Engineer: The target is the FeS cluster biogenesis domain-containing protein from Bacillaceae.

Target sequence: MEITWTERAIEKVNEQLEGREGYFLLKYETEGCGCVMSGVWNLFVESEVPDGVKLWETNVYPVYINPNHEVFLDELLIIDYTDGARTFQLKSPNQYLNPMMSCRIGV

Starting minibinder sequence: MLREFRELLNELAEAIELAEALGEEAEEILEILRFMYRTLVRRYVEYIRDARRGDHRNEERFRRMLENYRRWEERFREMLMRLLEEAERRQ

This is the structural model for those sequences.
Amino acid sequence: MEITWTERAIEKVNEQLEGREGYFLLKYETEGCGCVMSGVWNLFVESEVPDGVKLWETNVYPVYINPNHEVFLDELLIIDYTDGARTFQLKSPNQYLNPMMSCRIGV
Amino acid sequence: MLREFRELLNELAEAIELAEALGEEAEEILEILRFMYRTLVRRYVEYIRDARRGDHRNEERFRRMLENYRRWEERFREMLMRLLEEAERRQ
């Protein structure tokens, strides 16, 4: 599995960090409400690395991921940001895993 | 599940038409929606093929995908409606 940040995503996340530092986590979340729950990927920056995650090197910021959720990912992943949609994306050549991915800064 | 695929494809097609009409302001949303549409068509064909073979191993994966795509289409449609309202105010 290979993870790449686009230049737009790097610029945007640096803007949101405002010089702070932290650990990037890509989390599979099931926070949906209603009749059927489904998981989505979101990006987090935290002050500590939780138990049970594995580090993946990238072109810029390494990303921690729960290896039990790796089955929901693809071989090639891109973390992107688009100004037109005002959101991050997690995508692959085959699909968008989340076209509206949040980045939550907890540092 | 066949009806859910067809309904969502129709909704995506409508959102794509709206994004096309809005022009450059919606271009990045349009690109995402077109990719989602092509992906959903491919998954629909795969679902039909699996169902004809009696192969149900991927049913939960198809359901999860449909639920996510429905939510994402709804949110993109809301964004497109805001762009439309802004364009109307500038008229």
């Amino acid at each position: 599995m290979e993870i790449t940040w686009t230049e737009r995503a790097i610029e945007k996340v640096n803007e949101q960090l405002e010089g702070r530092e932290g650990y990037f986590l890509l989390k599979y979340e099931t926070e949906g409400c209603g009749c059927v729950m489904s998981g989505v990927w979101n990006l987090f920056v935290e002050s500590e690395v939780p138990d049970g995650v594995k580090l993946w090197e990238t072109n810029v910021y390494p990303v921690y991921i729960n290896p039990n959720h790796e089955v929901f990912l693809d071989e090639l992943l891109i973390i992107d940001y688009t100004d037109g949609a005002r959101t991050f994306q997690l995508k692959s050549p085959n699909q968008y895993l989340n076209p509206m991915m949040s980045c939550r800064i907890g540092v | 599940m066949l009806r859910e695929f067809r309904e969502l494809l129709n909704e995506l097609a409508e959102a794509i038409e709206l994004a096309e009409a809005l022009g450059e302001e919606a271009e990045e949303i349009l690109e995402i929606l077109r990719f989602m549409y092509r992906t959903l068509v491919r998954r629909y064909v795969e679902y039909i093929r699996d169902a004809r073979r009696g192969d149900h191993r991927n049913e939960e994966r198809f359901r999860r995908m449909l639920e996510n795509y429905r939510r994402w289409e709804e949110r993109f449609r809301e964004m497109l409606m805001r762009l439309l309202e802004e364009a109307e105010r500038r008229q």

Analyst: Every structure and outcome here is a computed prediction, with no lab measurement behind it.

Engineer: Binder F76, on helix 3, rests against target P99 and M100. What happens to affinity with F76->W?

Analyst: Predicted affinity falls sharply, so the starting design remains the reference, our best so far. The variant has no reliable bound pose. Tryptophan's larger ring may not fit where phenylalanine does.

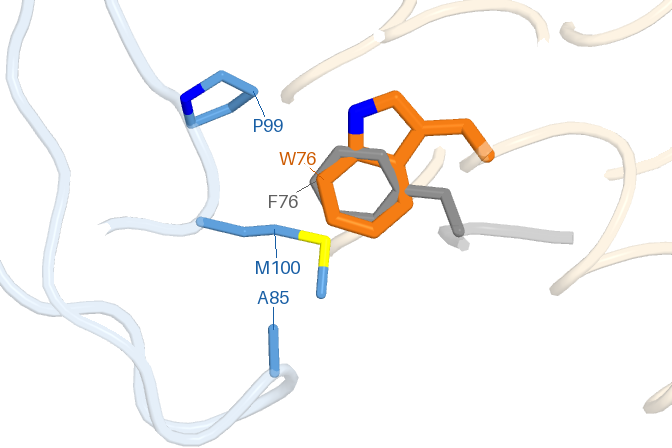
F76->W beside target A85, P99 and M100, with the old side chain gray, the new one orange and target residues blue. Dashes in these pictures mark polar contacts in a single prediction; only those that persist from model to model count as bonds in the text.

Engineer: Binder T39, on helix 2, grazes target N94 and Q95. Can you tell me whether T39->D damages the interface?

Analyst: Yes, binding is predicted to suffer, and the binder's placement becomes uncertain. Aspartate may be costly to pull out of water beside these uncharged residues.

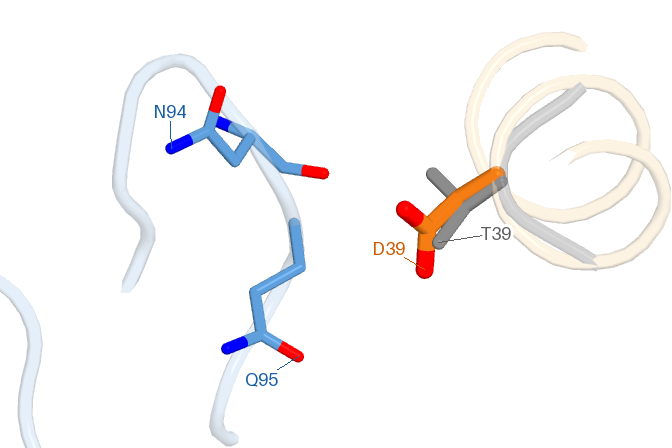
T39->D overlaid on the reference pose, beside target N94 and Q95.

Engineer: Binder M79, on helix 3, lies against target A85 and M100. Does M79->Q hurt or help?

Analyst: It hurts predicted binding, and no dependable pose emerges. Glutamine is about as long as methionine, but its polar amide probably suits these nonpolar neighbors less well.

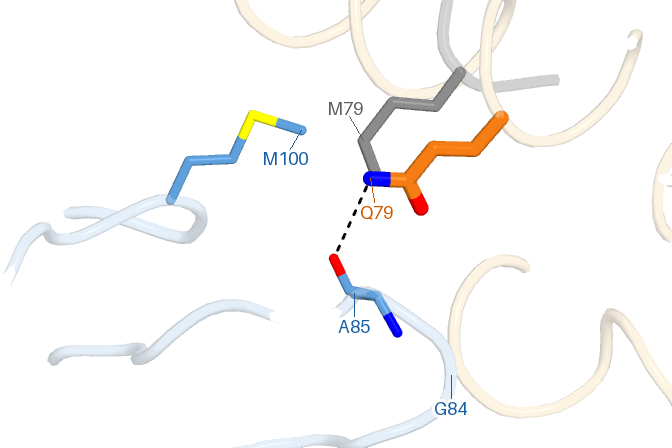
M79->Q with target G84, A85 and M100.

Engineer: Binder R75, also on helix 3, contacts target M100. Say whether R75->E raises binding.

Analyst: It does, by a large predicted margin, and this becomes the reference. E75 still contacts M100, which gains packing from binder W72 and loses most of it from binder M79. The shorter, oppositely charged side chain may let its neighbors settle differently, though no new salt bridge explains the gain.

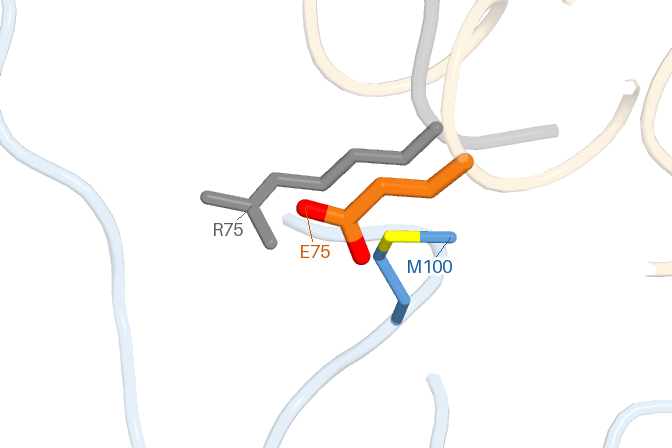
R75->E next to target M100.

Engineer: Binder R64, on helix 3, leans on target S38. How does affinity respond to R64->H?

Analyst: Predicted affinity holds about steady, so the reference keeps R64. Histidine touches target M37 as well as S38, and binder M79 regains its packing with target M100. This loop apparently accepts either side chain, and the extra contacts bring no clear benefit.

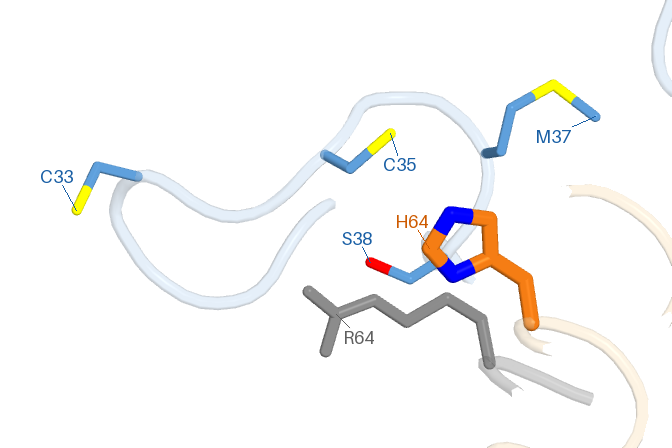
R64->H with target C33, C35, M37 and S38.

Engineer: In the reference, binder M79 only brushes target A85 and M100. Would M79->R damage the interface?

Analyst: Yes, predicted binding suffers badly, with no trustworthy pose. As with glutamine, the likely trouble is a polar group on a nonpolar patch, now with a full charge and more bulk.

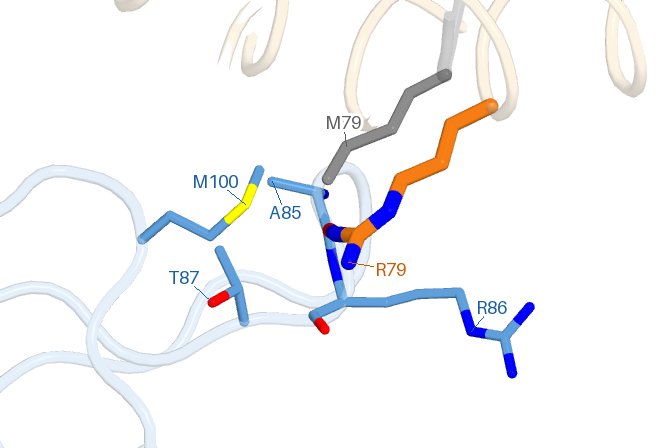
M79->R with target A85, R86, T87 and M100.

Engineer: Binder M36, on helix 2, makes glancing contact with target P99. Say whether M36->R hurts or helps.

Analyst: It hurts greatly in the prediction, and the binder cannot be placed reliably. Despite its light contact, methionine may occupy a sheltered space that cannot accommodate a charge.

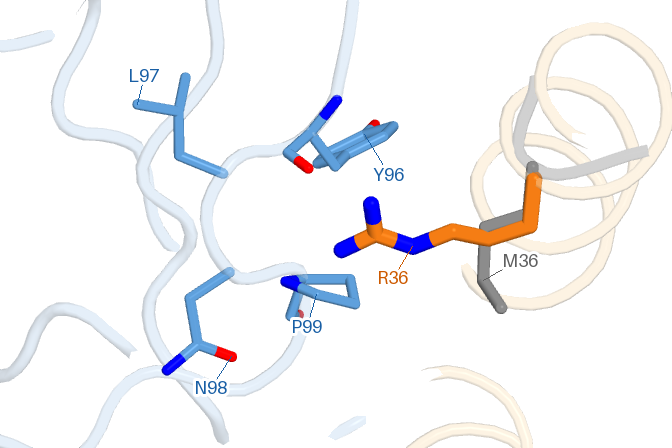
M36->R overlaid on the reference pose, beside target Y96, L97, N98 and P99.

Engineer: Binder W72, on helix 3, spans target V40, L97, N98, P99 and M100. Does W72->R raise binding?

Analyst: It doesn't; it lowers predicted binding steeply and leaves no convincing pose. Tryptophan's broad ring probably anchors this patch, and a flexible, charged arginine is unlikely to cover it the same way.

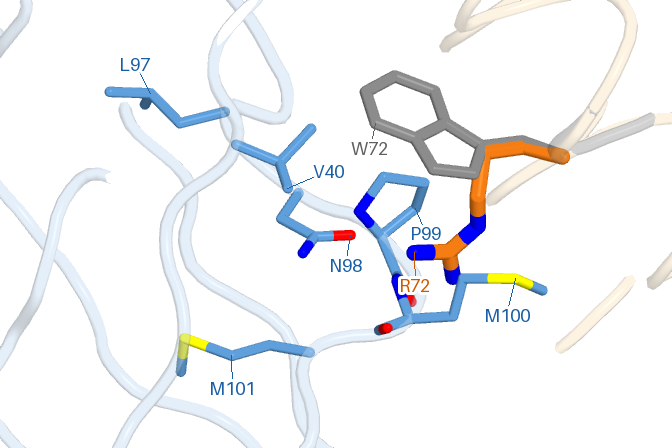
W72->R overlaid on the reference pose, with target V40, L97, N98, P99, M100 and M101.

Engineer: Binder E60, on helix 3, has no consistent contact with the target. What happens to affinity with E60->M?

Analyst: Computed affinity falls. Methionine finds no lasting partner either, although binder M79 packs against target M100 again. The contacts don't explain the loss.

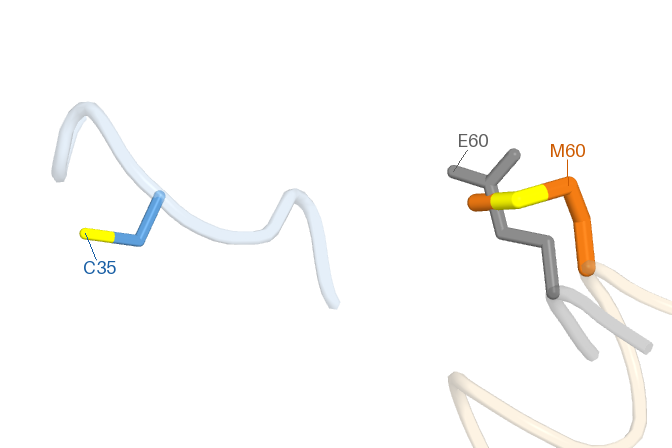
E60->M shown with target C35.

Engineer: Binder N68, on helix 3, lightly touches target S38, G39 and V40. Can you tell me whether N68->R damages the interface?

Analyst: Yes, binding is expected to suffer severely. Arginine skims target M37, G39 and V40. Binder R71 gains a salt bridge to target E31 and binder M79 packs against target M100, but binder I29 loses target A85. The longer side chain may shift the binder enough to outweigh those gains.

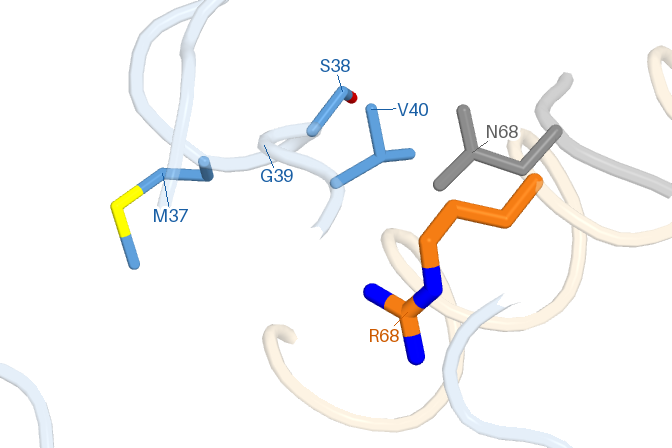
N68->R with target M37, S38, G39 and V40.

Engineer: Binder R61, on helix 3, has no stable partner on the target. Does R61->I hurt or help?

Analyst: It hurts modelled binding. Isoleucine makes no steady contact either, while binder M79 regains target M100, so the contacts offer no explanation. One possibility is that a side chain branched so near the backbone suits this helix poorly.

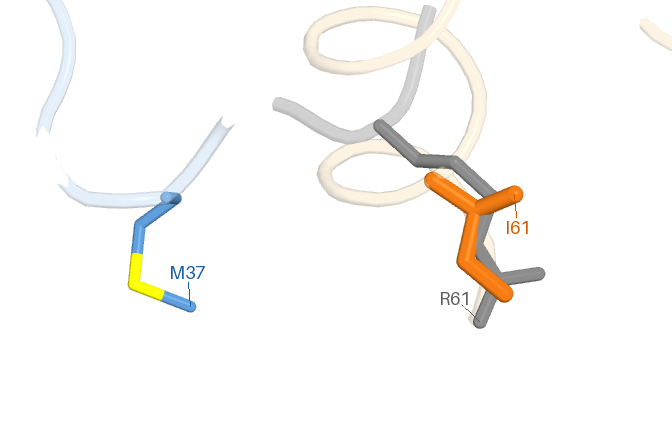
R61->I shown with target M37.

Engineer: Binder I29, on helix 2, sits against target A85. Say whether I29->E raises binding.

Analyst: It doesn't; predicted binding drops a long way, and the pose becomes uncertain. Alanine's methyl group offers nothing to a carboxylate, so the replacement probably trades nonpolar packing for an unpaired charge.

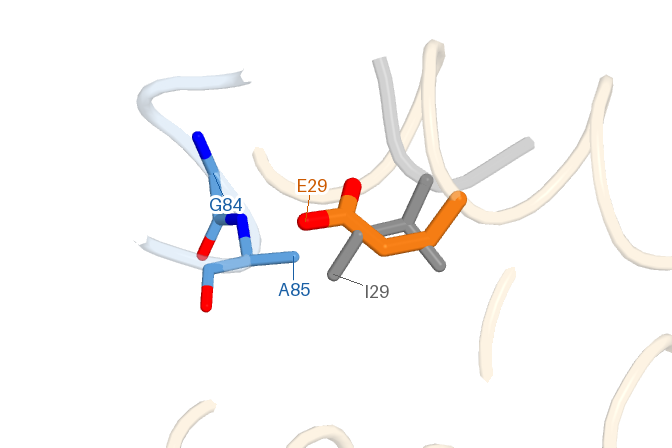
I29->E beside target G84 and A85.

Engineer: Binder I32, on helix 2, packs against target Y96. What does I32->F do to affinity?

Analyst: Predicted affinity falls sharply, with no well-defined pose. Phenylalanine keeps the position hydrophobic, which suggests a problem of size or shape. A neighboring tyrosine doesn't guarantee room for rings to stack.

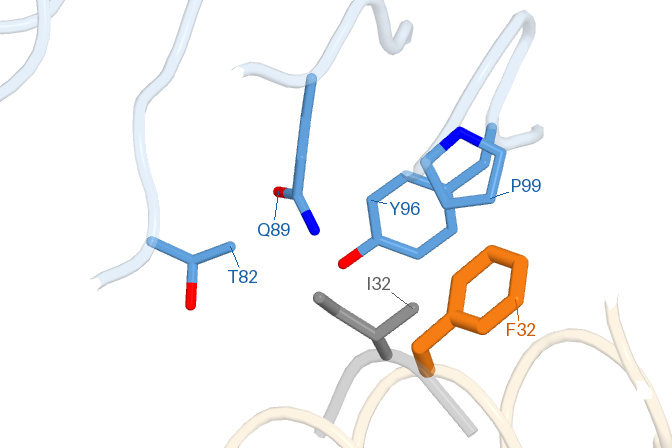
I32->F with target T82, Q89, Y96 and P99.

Engineer: Back at binder R61, which lacks a steady target contact, would R61->W damage the interface?

Analyst: No, it is predicted to benefit binding, and the reference now carries R61->W + R75->E. W61 itself has no consistent target contact, but binder R71 and W72 now pack against target M37, and binder R43 hydrogen-bonds to target Q95. The effect looks indirect. Given the isoleucine result, simply making this position hydrophobic doesn't seem to be enough.

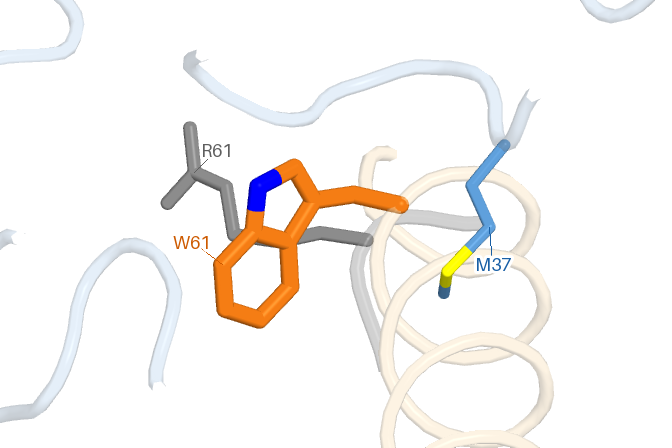
R61->W shown with target M37.

Engineer: Binder I32 now rests on both Q89 and Y96 of the target. Say whether I32->T hurts or helps.

Analyst: It hurts predicted binding. Threonine keeps the Y96 contact and hydrogen-bonds to Q89. Binder E28 gains a hydrogen bond to target T82 but also comes close to the like charge of target D83. That repulsion and the smaller nonpolar surface may outweigh the new bonds. Taken with phenylalanine, this points to a need for a medium-sized hydrophobic residue.

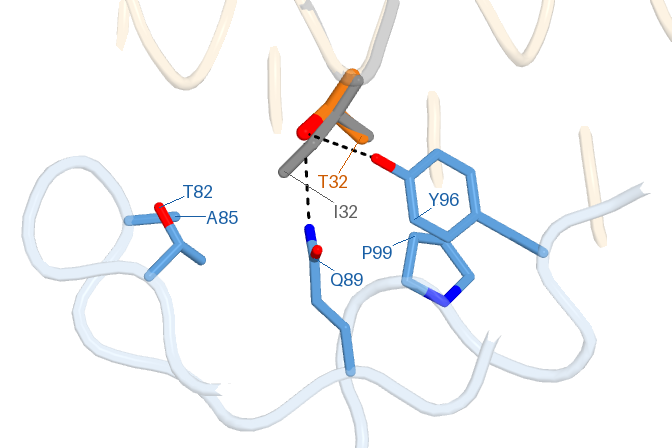
I32->T with target T82, A85, Q89, Y96 and P99.

Engineer: Binder F35, on helix 2, lies along target N94, Q95 and Y96. Does F35->L raise binding?

Analyst: It doesn't; predicted binding is essentially flat, and the reference is unchanged. Leucine touches the same residues, so an aromatic ring seems unnecessary here.

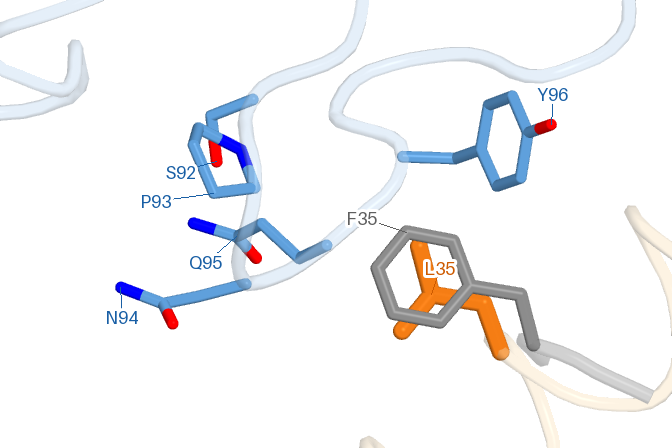
F35->L with target S92, P93, N94, Q95 and Y96.

Engineer: With binder F35 still against target N94, Q95 and Y96, what happens to affinity with F35->M?

Analyst: Predicted affinity rises, and the replacement joins the reference. Methionine has the same partners, so the contacts alone don't explain the gain. Its flexible, unbranched chain may follow this surface more closely than phenylalanine or leucine can.

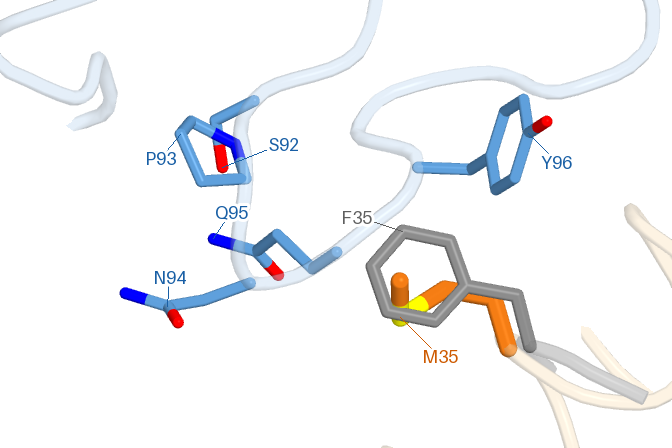
F35->M with target S92, P93, N94, Q95 and Y96.

Engineer: Next door, binder M36 still only grazes target P99. Does M36->R damage the interface in this new reference?

Analyst: Yes, predicted binding again suffers heavily, with no reliable pose, so M36 stays. The same result in both backgrounds suggests that arginine's charge or length is a poor match for this site.

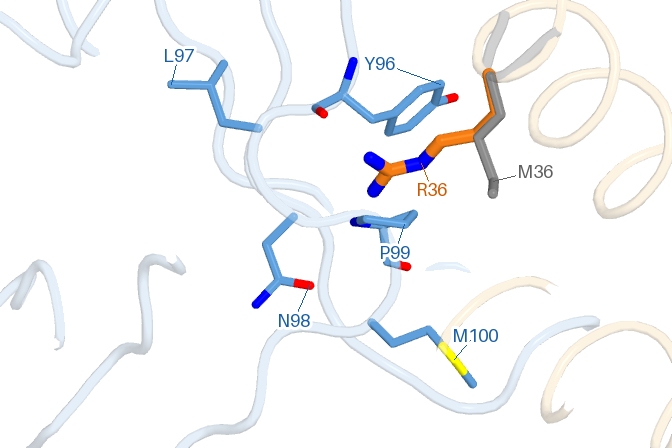
M36->R overlaid on the reference pose, with target Y96, L97, N98, P99 and M100.

Engineer: Which design is best overall?

Analyst: The one with F35->M + R61->W + R75->E. It is predicted to bind far better than the starting design, and its interface is modelled with confidence.

Final sequence: MLREFRELLNELAEAIELAEALGEEAEEILEILRMMYRTLVRRYVEYIRDARRGDHRNEEWFRRMLENYRRWEEEFREMLMRLLEEAERRQ

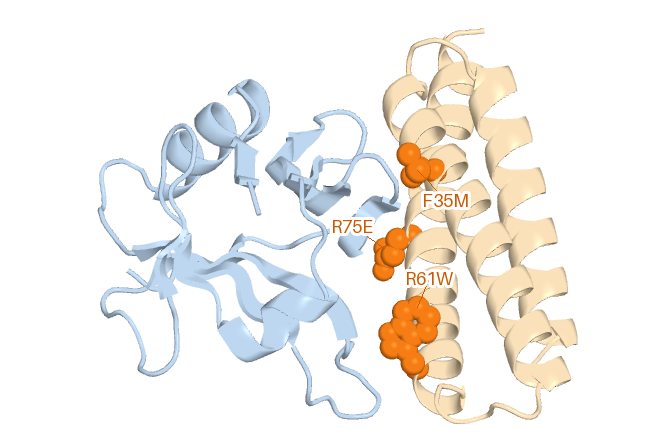
The whole final complex, with the target pale blue, the binder pale orange and the side chains from F35->M + R61->W + R75->E as orange spheres.

Engineer: What does this target want from a binder?

Analyst: The predictions favor closely fitted nonpolar side chains on helices 2 and 3. On helix 3, binder W72 spreads a broad ring over target M37, V40 and N98 through M100. Binder F76 sets a smaller ring on target P99 and M100, and binder M79 reaches target A85 and M100. On helix 2, aliphatic residues are favored: binder I29 on target G84 and A85, binder I32 on target Q89 and Y96, and flexible binder M35 along target N94 through Y96.

Polar contacts accompany that packing, though most have no trial of their own. Binder E28 forms a salt bridge with target R8, and binder T39 and R42 hydrogen-bond to the backbone of target N94. Binder R43 bonds to target Q95, and binder R64 and N68 to target S38.

In the binder, the predictions also prefer glutamate to arginine at 75, and tryptophan to arginine or isoleucine at 61. They argue against arginine at 36, 68, 72 or 79, acidic residues at 29 or 39, polar replacements at 32 or 79, extra bulk at 32 or 76, and methionine at 60.